# Shaping a minibinder for a DUF4142 protein

The target is a DUF4142 domain-containing protein from Cytophagia; the sequence used here may be one domain of it. Its binding site lies along helices that mix hydrophobic side chains with polar and charged ones.

Target sequence: MRTSLLFCFFIFLLTLNAHAQTEVVVSDEELLKYATAMDSVNELTVQLTDSITLLVKNTTVMSAARYNELSRIANDEAKLTEAKATPEEISFIKYMADYKSKRTNNINQTFQNLAKTYVGAATFNKVKKALTTNTELKAKYDTLMEELKKDNVKTVE

The starting design, a helical minibinder of 90 residues: MTEEEREERVFNVFFDAAGIILEIVLFDPNPTEEQIKEIMDKIEKKYTTAEDLKAAKEYVDMAAGEGSPRREEVSKRLEKVIKEKEKEEQ

A model of the two together, with the target as the first chain:
Amino acid sequence: MRTSLLFCFFIFLLTLNAHAQTEVVVSDEELLKYATAMDSVNELTVQLTDSITLLVKNTTVMSAARYNELSRIANDEAKLTEAKATPEEISFIKYMADYKSKRTNNINQTFQNLAKTYVGAATFNKVKKALTTNTELKAKYDTLMEELKKDNVKTVE
Amino acid sequence: MTEEEREERVFNVFFDAAGIILEIVLFDPNPTEEQIKEIMDKIEKKYTTAEDLKAAKEYVDMAAGEGSPRREEVSKRLEKVIKEKEKEEQ
């Protein structure tokens, strides 16, 4: 009878250890690095979008509506002819396409470098995956992103 | 394939897909059906497994953000294709 009490206590201790072995942990430092990288990329994307808007707004070649029409067919010479695009209009559309492509490639190279070298590839993948399933971590991340966004005071020149 | 090799492959697909998505969709606030189909065709031609398509979709979801309903259409179409690929791979 008295020896049965020690056996029950041992079984109870085994169950406690099993629960502790399944957690995936993202540290505050890991999350901050990830969020900082994402905030930097978001800022660059907003800056590019704003610069495109300003270039279209400031051009004397075409209206914004005309830009939206022609930019969608920039690679289709037959459709550009059907739309009666002028050589000046075509030149602007192709300039804008090249500008977007070059700036997008630069943003992607920056993002990949931040993810690989600043955050670390393993950390980046771990945090990204954890954010899809861990609602507490996601809420913490969203708070960090809002705070980082407030610190992004920029003047477009 | 080791888990480390799988993680590196997922990482590489994610950033490779970014080049496709950023150039064509993210900066057009109202993409046409034709533009969306072009994106989907490029993605599906390049990424033929459910796992690779999931990595590509992760970039779309992050880059599209919460204020881009039209860019969300690419995410919805990728989800459908991923489910089809998962059934084929069983």

All structures and binding outcomes here are computational estimates, and none has been measured. Each candidate is built on the best design so far, the incumbent, and compared with it.

## 1. Glu7→Asp/Glu34→Gln

Binder Glu7, in helix 1, grazes target Asn125, while binder Glu34, in helix 2, forms a salt bridge with target Lys79. Does Glu7→Asp/Glu34→Gln improve, impair or maintain binding?

It is predicted to maintain it, so the starting design stays. Asp7 makes a backbone hydrogen bond with Asn125, and Gln34 loses the bridge. Either that bridge matters little or the substitutions offset each other.

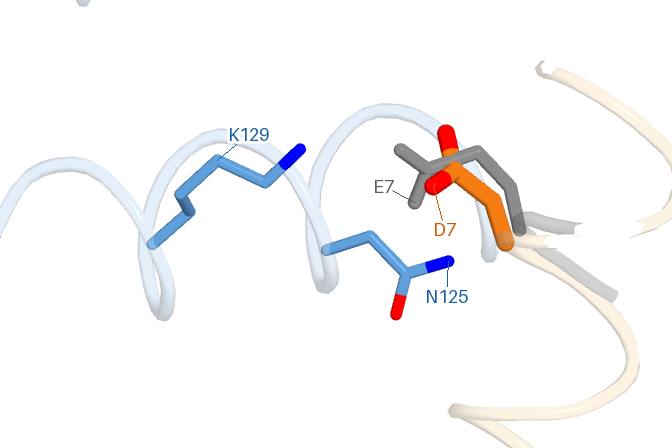
Glu7→Asp near target Asn125 and Lys129, with the old side chain gray, the new one orange and target residues blue. Here and below, any dashes link polar atoms that lie close in one sampled model; some don't hold up in repeat predictions, and the text doesn't count them.

## 2. Phe27→Ser

Phe27, in a binder loop, rests against target Thr45, Leu48 and Thr104. Should you prioritize Phe27→Ser when choosing binders to make?

No, predicted binding falls, and the substitution is dropped. Ser27 finds no lasting partner, although binder Leu22 gains contact with target Ile107. Serine is probably too small and polar to cover this patch.

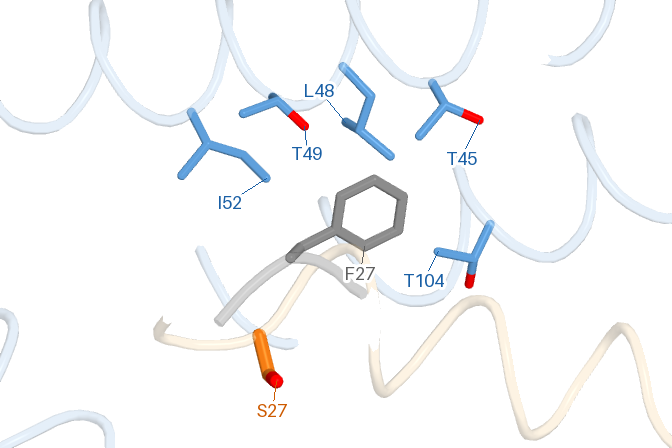
Phe27→Ser with target Thr45, Leu48, Thr49, Ile52 and Thr104.

## 3. Glu44→Leu

Binder Glu44, in helix 2, has no stable contact with the target. In which direction, if any, does Glu44→Leu move binding?

Computed binding hardly moves, and the incumbent stays. Leucine does not engage the target either, so its hydrophobic surface presumably goes unused.

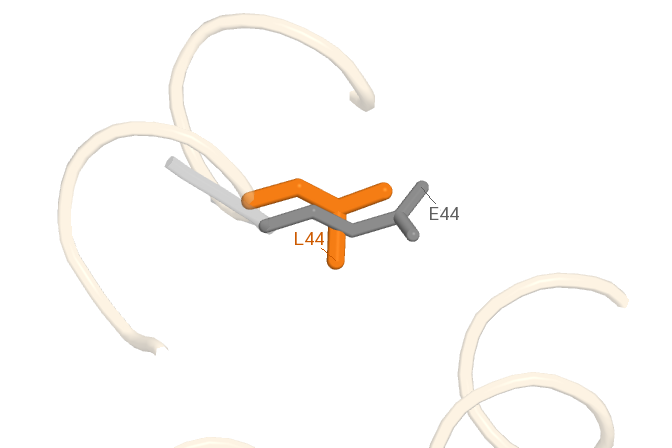
Glu44→Leu, with no target residue near enough to draw.

## 4. Phe11→Tyr/Phe15→Leu

In binder helix 1, Phe11 lies against target Ala115, Lys116, Ala121 and Phe124. Binder Phe15 meets target Phe111, Gln112, Ala115 and Phe124 and makes a backbone hydrogen bond with Asn108. What consequence does Phe11→Tyr/Phe15→Leu have?

Predicted binding becomes far weaker, and both phenylalanines stay. No reliable bound arrangement emerges. Burying a hydroxyl or losing a ring could disturb the fit, but this pair cannot separate the two effects.

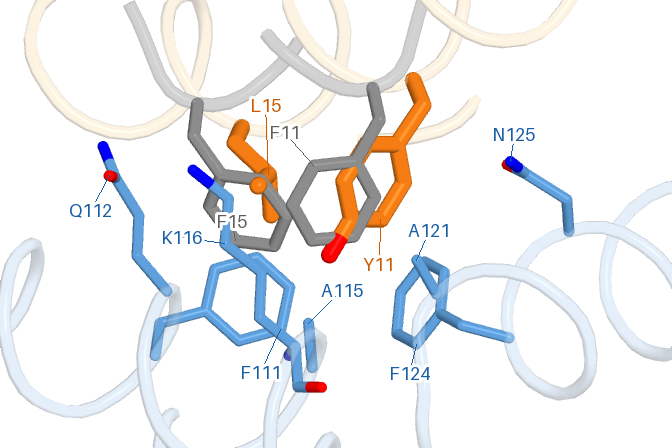
Phe11→Tyr/Phe15→Leu among target residues including Phe111, Ala115 and Phe124.

## 5. Phe15→Leu/Glu58→Asp

Binder Phe15 sits against the patch around target Phe111, and binder Glu58, in helix 3, forms a salt bridge with target Lys128. Would you expect Phe15→Leu/Glu58→Asp to improve, impair or maintain binding?

Modelled binding is about maintained, and neither substitution is kept. Leu15 touches target Phe111, Gln112 and Lys116, while Asp58 preserves the bridge. Binder Asn12 gains a hydrogen bond to target Lys116, and binder Glu34 loses its bridge. Leucine seems tolerable here, which casts suspicion on Tyr11 in candidate 4.

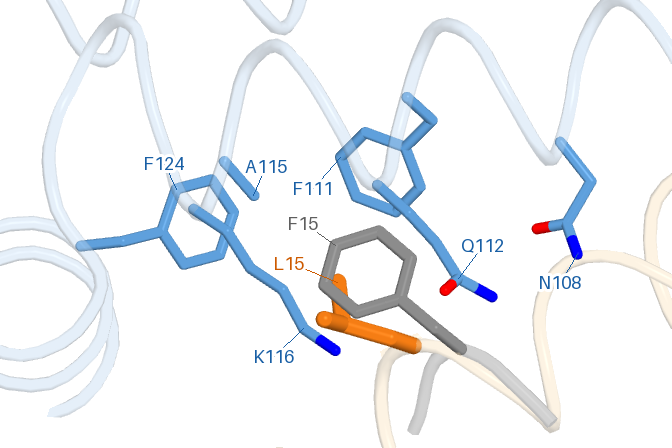
Phe15→Leu beside target residues including Phe111, Gln112 and Lys116.

## 6. Glu23→Thr/Glu58→Arg

Binder Glu23, in helix 1, brushes target Ser101 and Thr104, while binder Glu58 pairs with target Lys128. Does Glu23→Thr/Glu58→Arg deserve priority?

No, predicted binding falls sharply, and the incumbent stands. The complex cannot be modelled with confidence. Whereas aspartate keeps the negative charge, arginine plausibly repels Lys128, though Thr23 may share the blame.

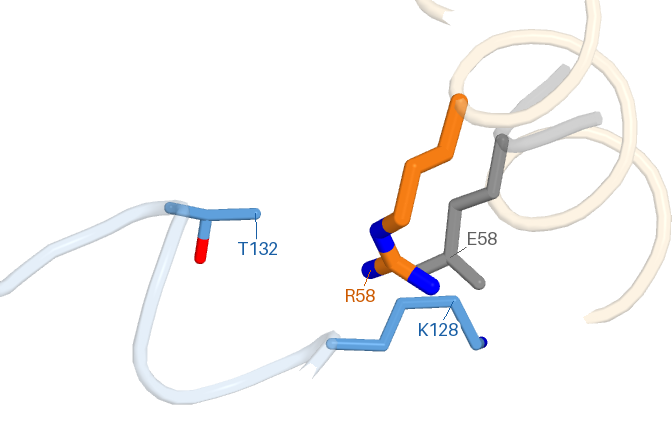
Glu58→Arg near target Lys128 and Thr132, with the variant laid onto the earlier design's pose.

## 7. Val74→Leu

Binder Val74, in helix 4, makes no sustained contact with the target. Which way, if at all, does binding shift with Val74→Leu?

Predicted binding shifts strongly upward, and this candidate becomes the incumbent. Leu74 also stays off the target, while binder Phe27 gains contact with target Thr49. The contacts do not explain so large a gain; the bigger side chain may improve the binder's internal packing.

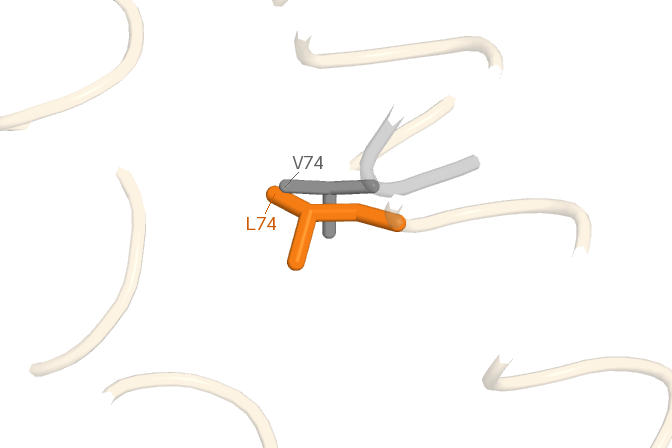
Val74→Leu, with no target residue within drawing range.

## 8. Phe11→His

In the incumbent, binder Phe11 nestles among target Gln112, Ala115, Lys116, Ala121 and Phe124. What does Phe11→His do to binding?

Binding is computed to become much weaker, so Phe11 stays. The candidate has no dependable placement on the target. Histidine's smaller, more polar ring probably suits this largely hydrophobic patch poorly.

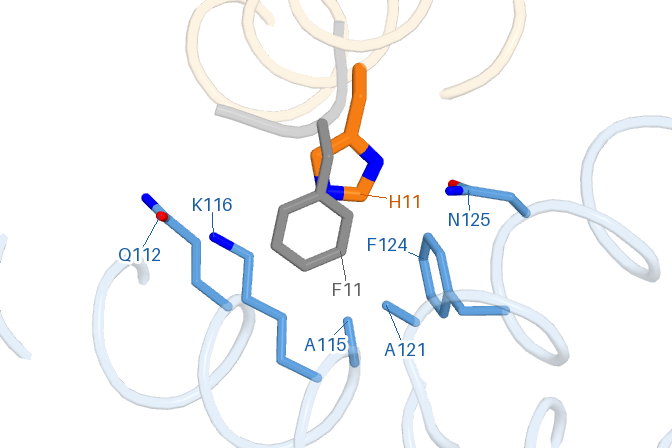
Phe11→His facing target residues including Ala115, Ala121 and Phe124.

## 9. Phe15→Leu/Asn30→Asp

Binder Phe15 still contacts target Asn108, Phe111, Gln112, Ala115 and Phe124. Asn30, in a binder loop, makes a backbone hydrogen bond with target Arg72. Is Phe15→Leu/Asn30→Asp likely to improve, impair or maintain binding?

It is predicted to impair it greatly and is discarded. Leu15 makes the same contacts as in candidate 5, and Asp30 loses Arg72. Binder Asn12 gains a hydrogen bond to target Lys116, while target Phe111 gains binder Ala18 and loses binder Met62. Since Leu15 is tolerated in candidate 5, the cost may come from Asp30, or from leucine fitting this incumbent less well.

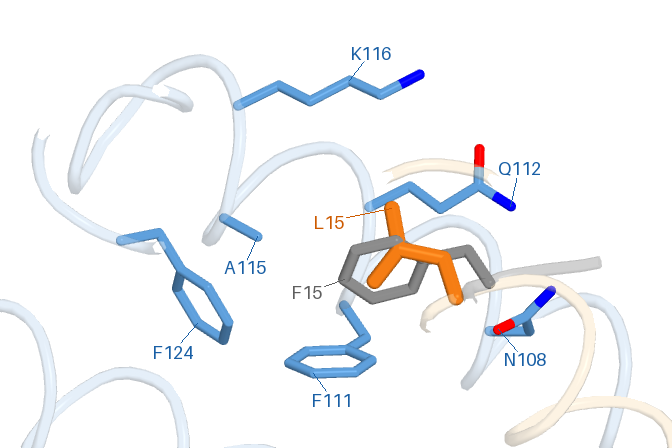
Phe15→Leu with target residues including Asn108, Phe111 and Phe124.

## 10. Phe15→Ile

The ring of binder Phe15 lies against those of target Phe111 and Phe124. Should Phe15→Ile be high on your list?

No, expected binding drops steeply, and the incumbent remains. No convincing complex is found. Unlike leucine, isoleucine branches next to the backbone, which may suit both the helix and the available space less well.

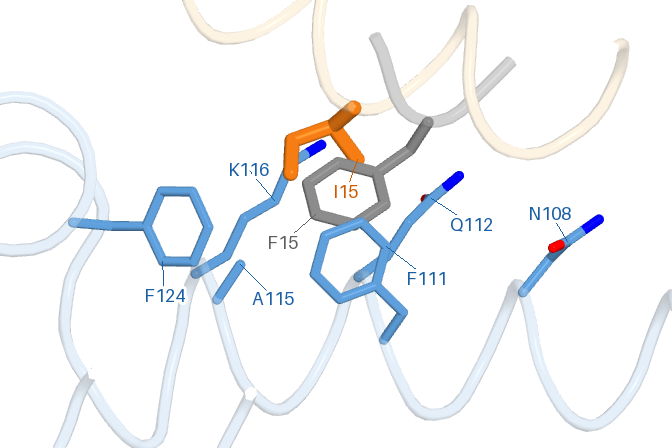
Phe15→Ile near target residues including Phe111, Ala115 and Phe124.

## 11. Phe15→Tyr

Besides those aromatic neighbors, binder Phe15 touches target Gln112 and Ala115. Does Phe15→Tyr send binding up, down or neither?

Predicted binding goes far down, so Phe15 is retained. The binder's position becomes uncertain. Tyrosine adds only a hydroxyl, which suggests that the site lacks room or a polar partner at the ring's tip.

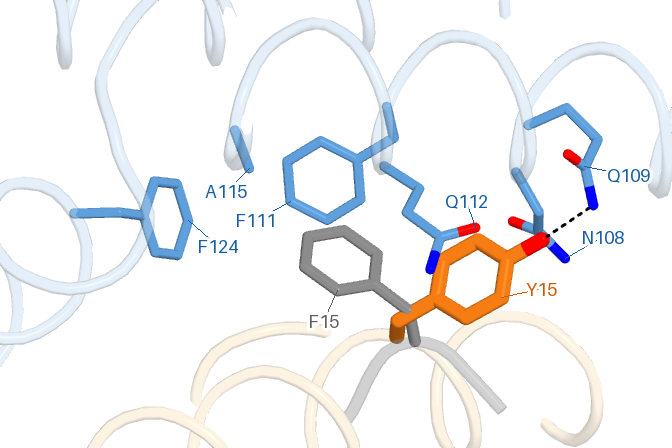
Phe15→Tyr amid target residues including Asn108, Phe111 and Gln112.

## 12. Phe11→Asn/Glu23→Asn

Binder Phe11 covers the patch around target Ala115 and Phe124, while binder Glu23 skims target Ala97, Lys100, Ser101 and Thr104. What follows from Phe11→Asn/Glu23→Asn?

Modelled binding becomes far weaker, and the pair is dropped. Asn11 only grazes target Asn125, and Asn23 lightly touches target Lys100 and Thr104. Losing the ring's packing is the likelier cause, though the substitutions are not tested separately.

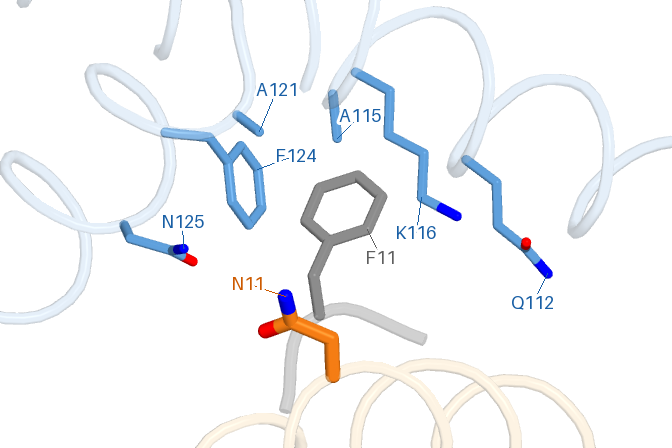
Phe11→Asn with target residues including Ala115, Phe124 and Asn125.

## 13. Asn12→His

Binder Asn12, in helix 1, just reaches target Gln112. Would you estimate that Asn12→His improves, impairs or maintains binding?

It roughly maintains predicted binding and is not carried forward. His12 holds no lasting contact, while binder Glu7 gains a hydrogen bond to target Asn125. Position 12 appears peripheral.

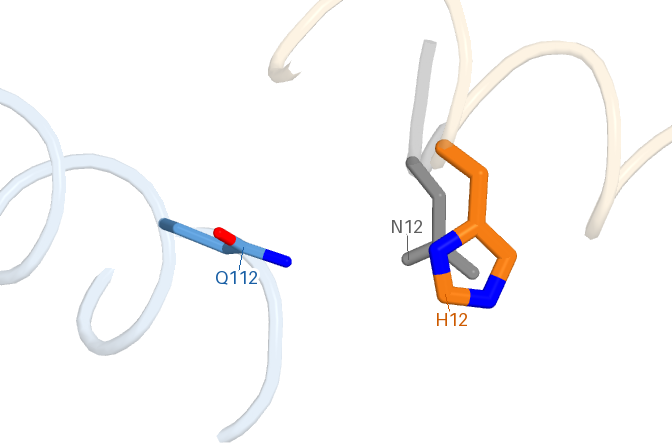
Asn12→His beside target Gln112.

## 14. Leu26→Tyr/Arg71→Leu

Leu26, in a binder loop, leans on target Thr45; binder Arg71, in helix 4, has no regular partner on the target. Is Leu26→Tyr/Arg71→Leu worth prioritizing?

Yes, predicted binding rises, and both substitutions join Leu74 in the incumbent. Tyr26 lies against target Lys100, Ser101 and Thr104, while Leu71 stays off the target. Binder Phe27 trades target Thr49 and Lys100 for Thr45 and Thr104. Target Asn108 gains contact with binder Leu22 and loses its backbone hydrogen bond with binder Phe15.

A broad ring with a polar tip plausibly suits this partly polar surface. However, candidate 7 suggests that residues away from the interface can matter, so Leu71 may contribute too.

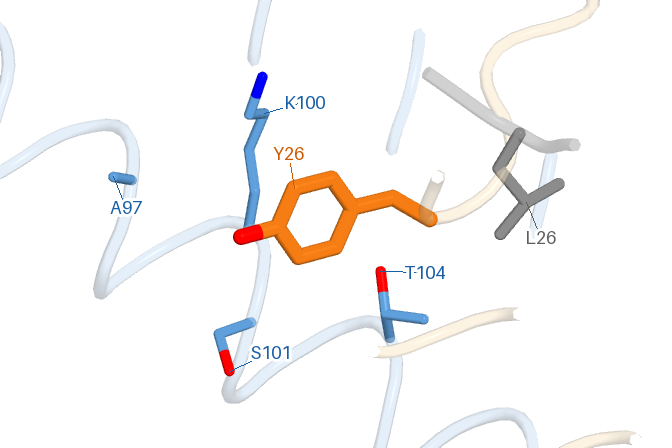
Leu26→Tyr near target Ala97, Lys100, Ser101 and Thr104, with the old binder laid onto the new pose.

## 15. Phe11→Tyr/Phe15→Leu

In this incumbent, binder Phe11 and Phe15 both touch target Gln112, Ala115 and Phe124. In which direction, if any, does Phe11→Tyr/Phe15→Leu move binding now?

Computed binding moves steeply downward, and the incumbent holds. As in candidate 4, no trustworthy complex emerges. The gains elsewhere apparently cannot make up for disturbing this patch.

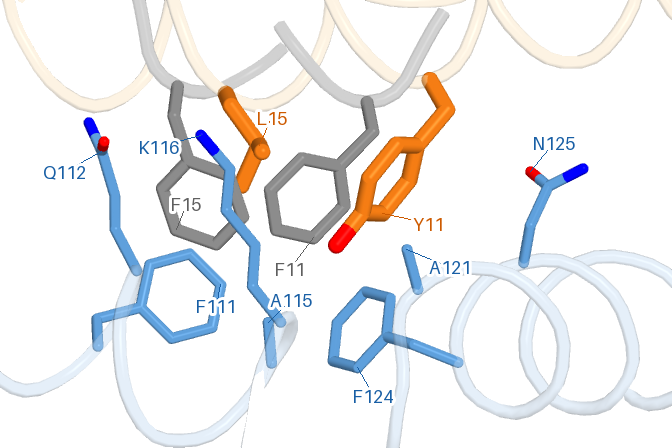
Phe11→Tyr/Phe15→Leu against target residues including Gln112, Ala115 and Phe124.

## What this target wants

The best design overall is candidate 14, which carries Leu26→Tyr/Arg71→Leu/Val74→Leu. Its interface is modelled with confidence, and it is predicted to bind far better than the start.

Final sequence: MTEEEREERVFNVFFDAAGIILEIVYFDPNPTEEQIKEIMDKIEKKYTTAEDLKAAKEYVDMAAGEGSPRLEELSKRLEKVIKEKEKEEQ

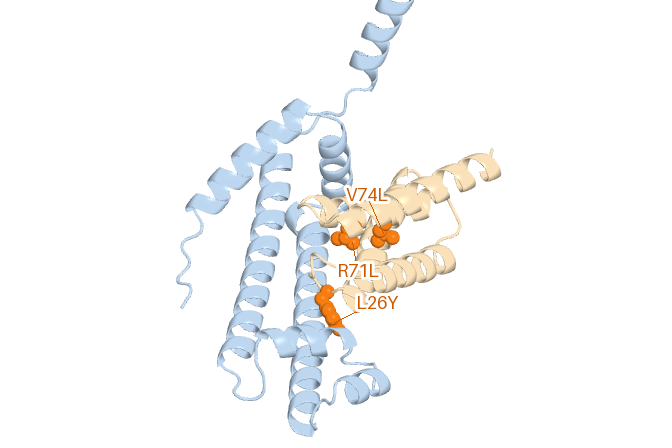
The whole final complex, with the target pale blue, the binder pale orange and side chains that differ from the start as orange spheres.

The predictions favor a hydrophobic face on binder helix 1, where Phe11, Phe14 and Phe15 together cover target Phe111, Ala115 and Phe124. In the binder's loop they favor large rings, with Tyr26 near target Lys100 and Thr104, and Phe27 on target Thr45, Leu48 and Ile107. At binder position 58 they favor an acidic side chain facing target Lys128. Binder Phe14, Leu22 and Met62 also pack into the interface, but their importance is untested. Away from the target, leucine is favored at binder position 74, and possibly at 71.

The predictions argue against serine at binder position 27, polar replacements at 11, isoleucine or tyrosine at 15, and probably a positive charge at 58. Leucine at 15 is tolerated in only one combination, so phenylalanine remains the safer choice.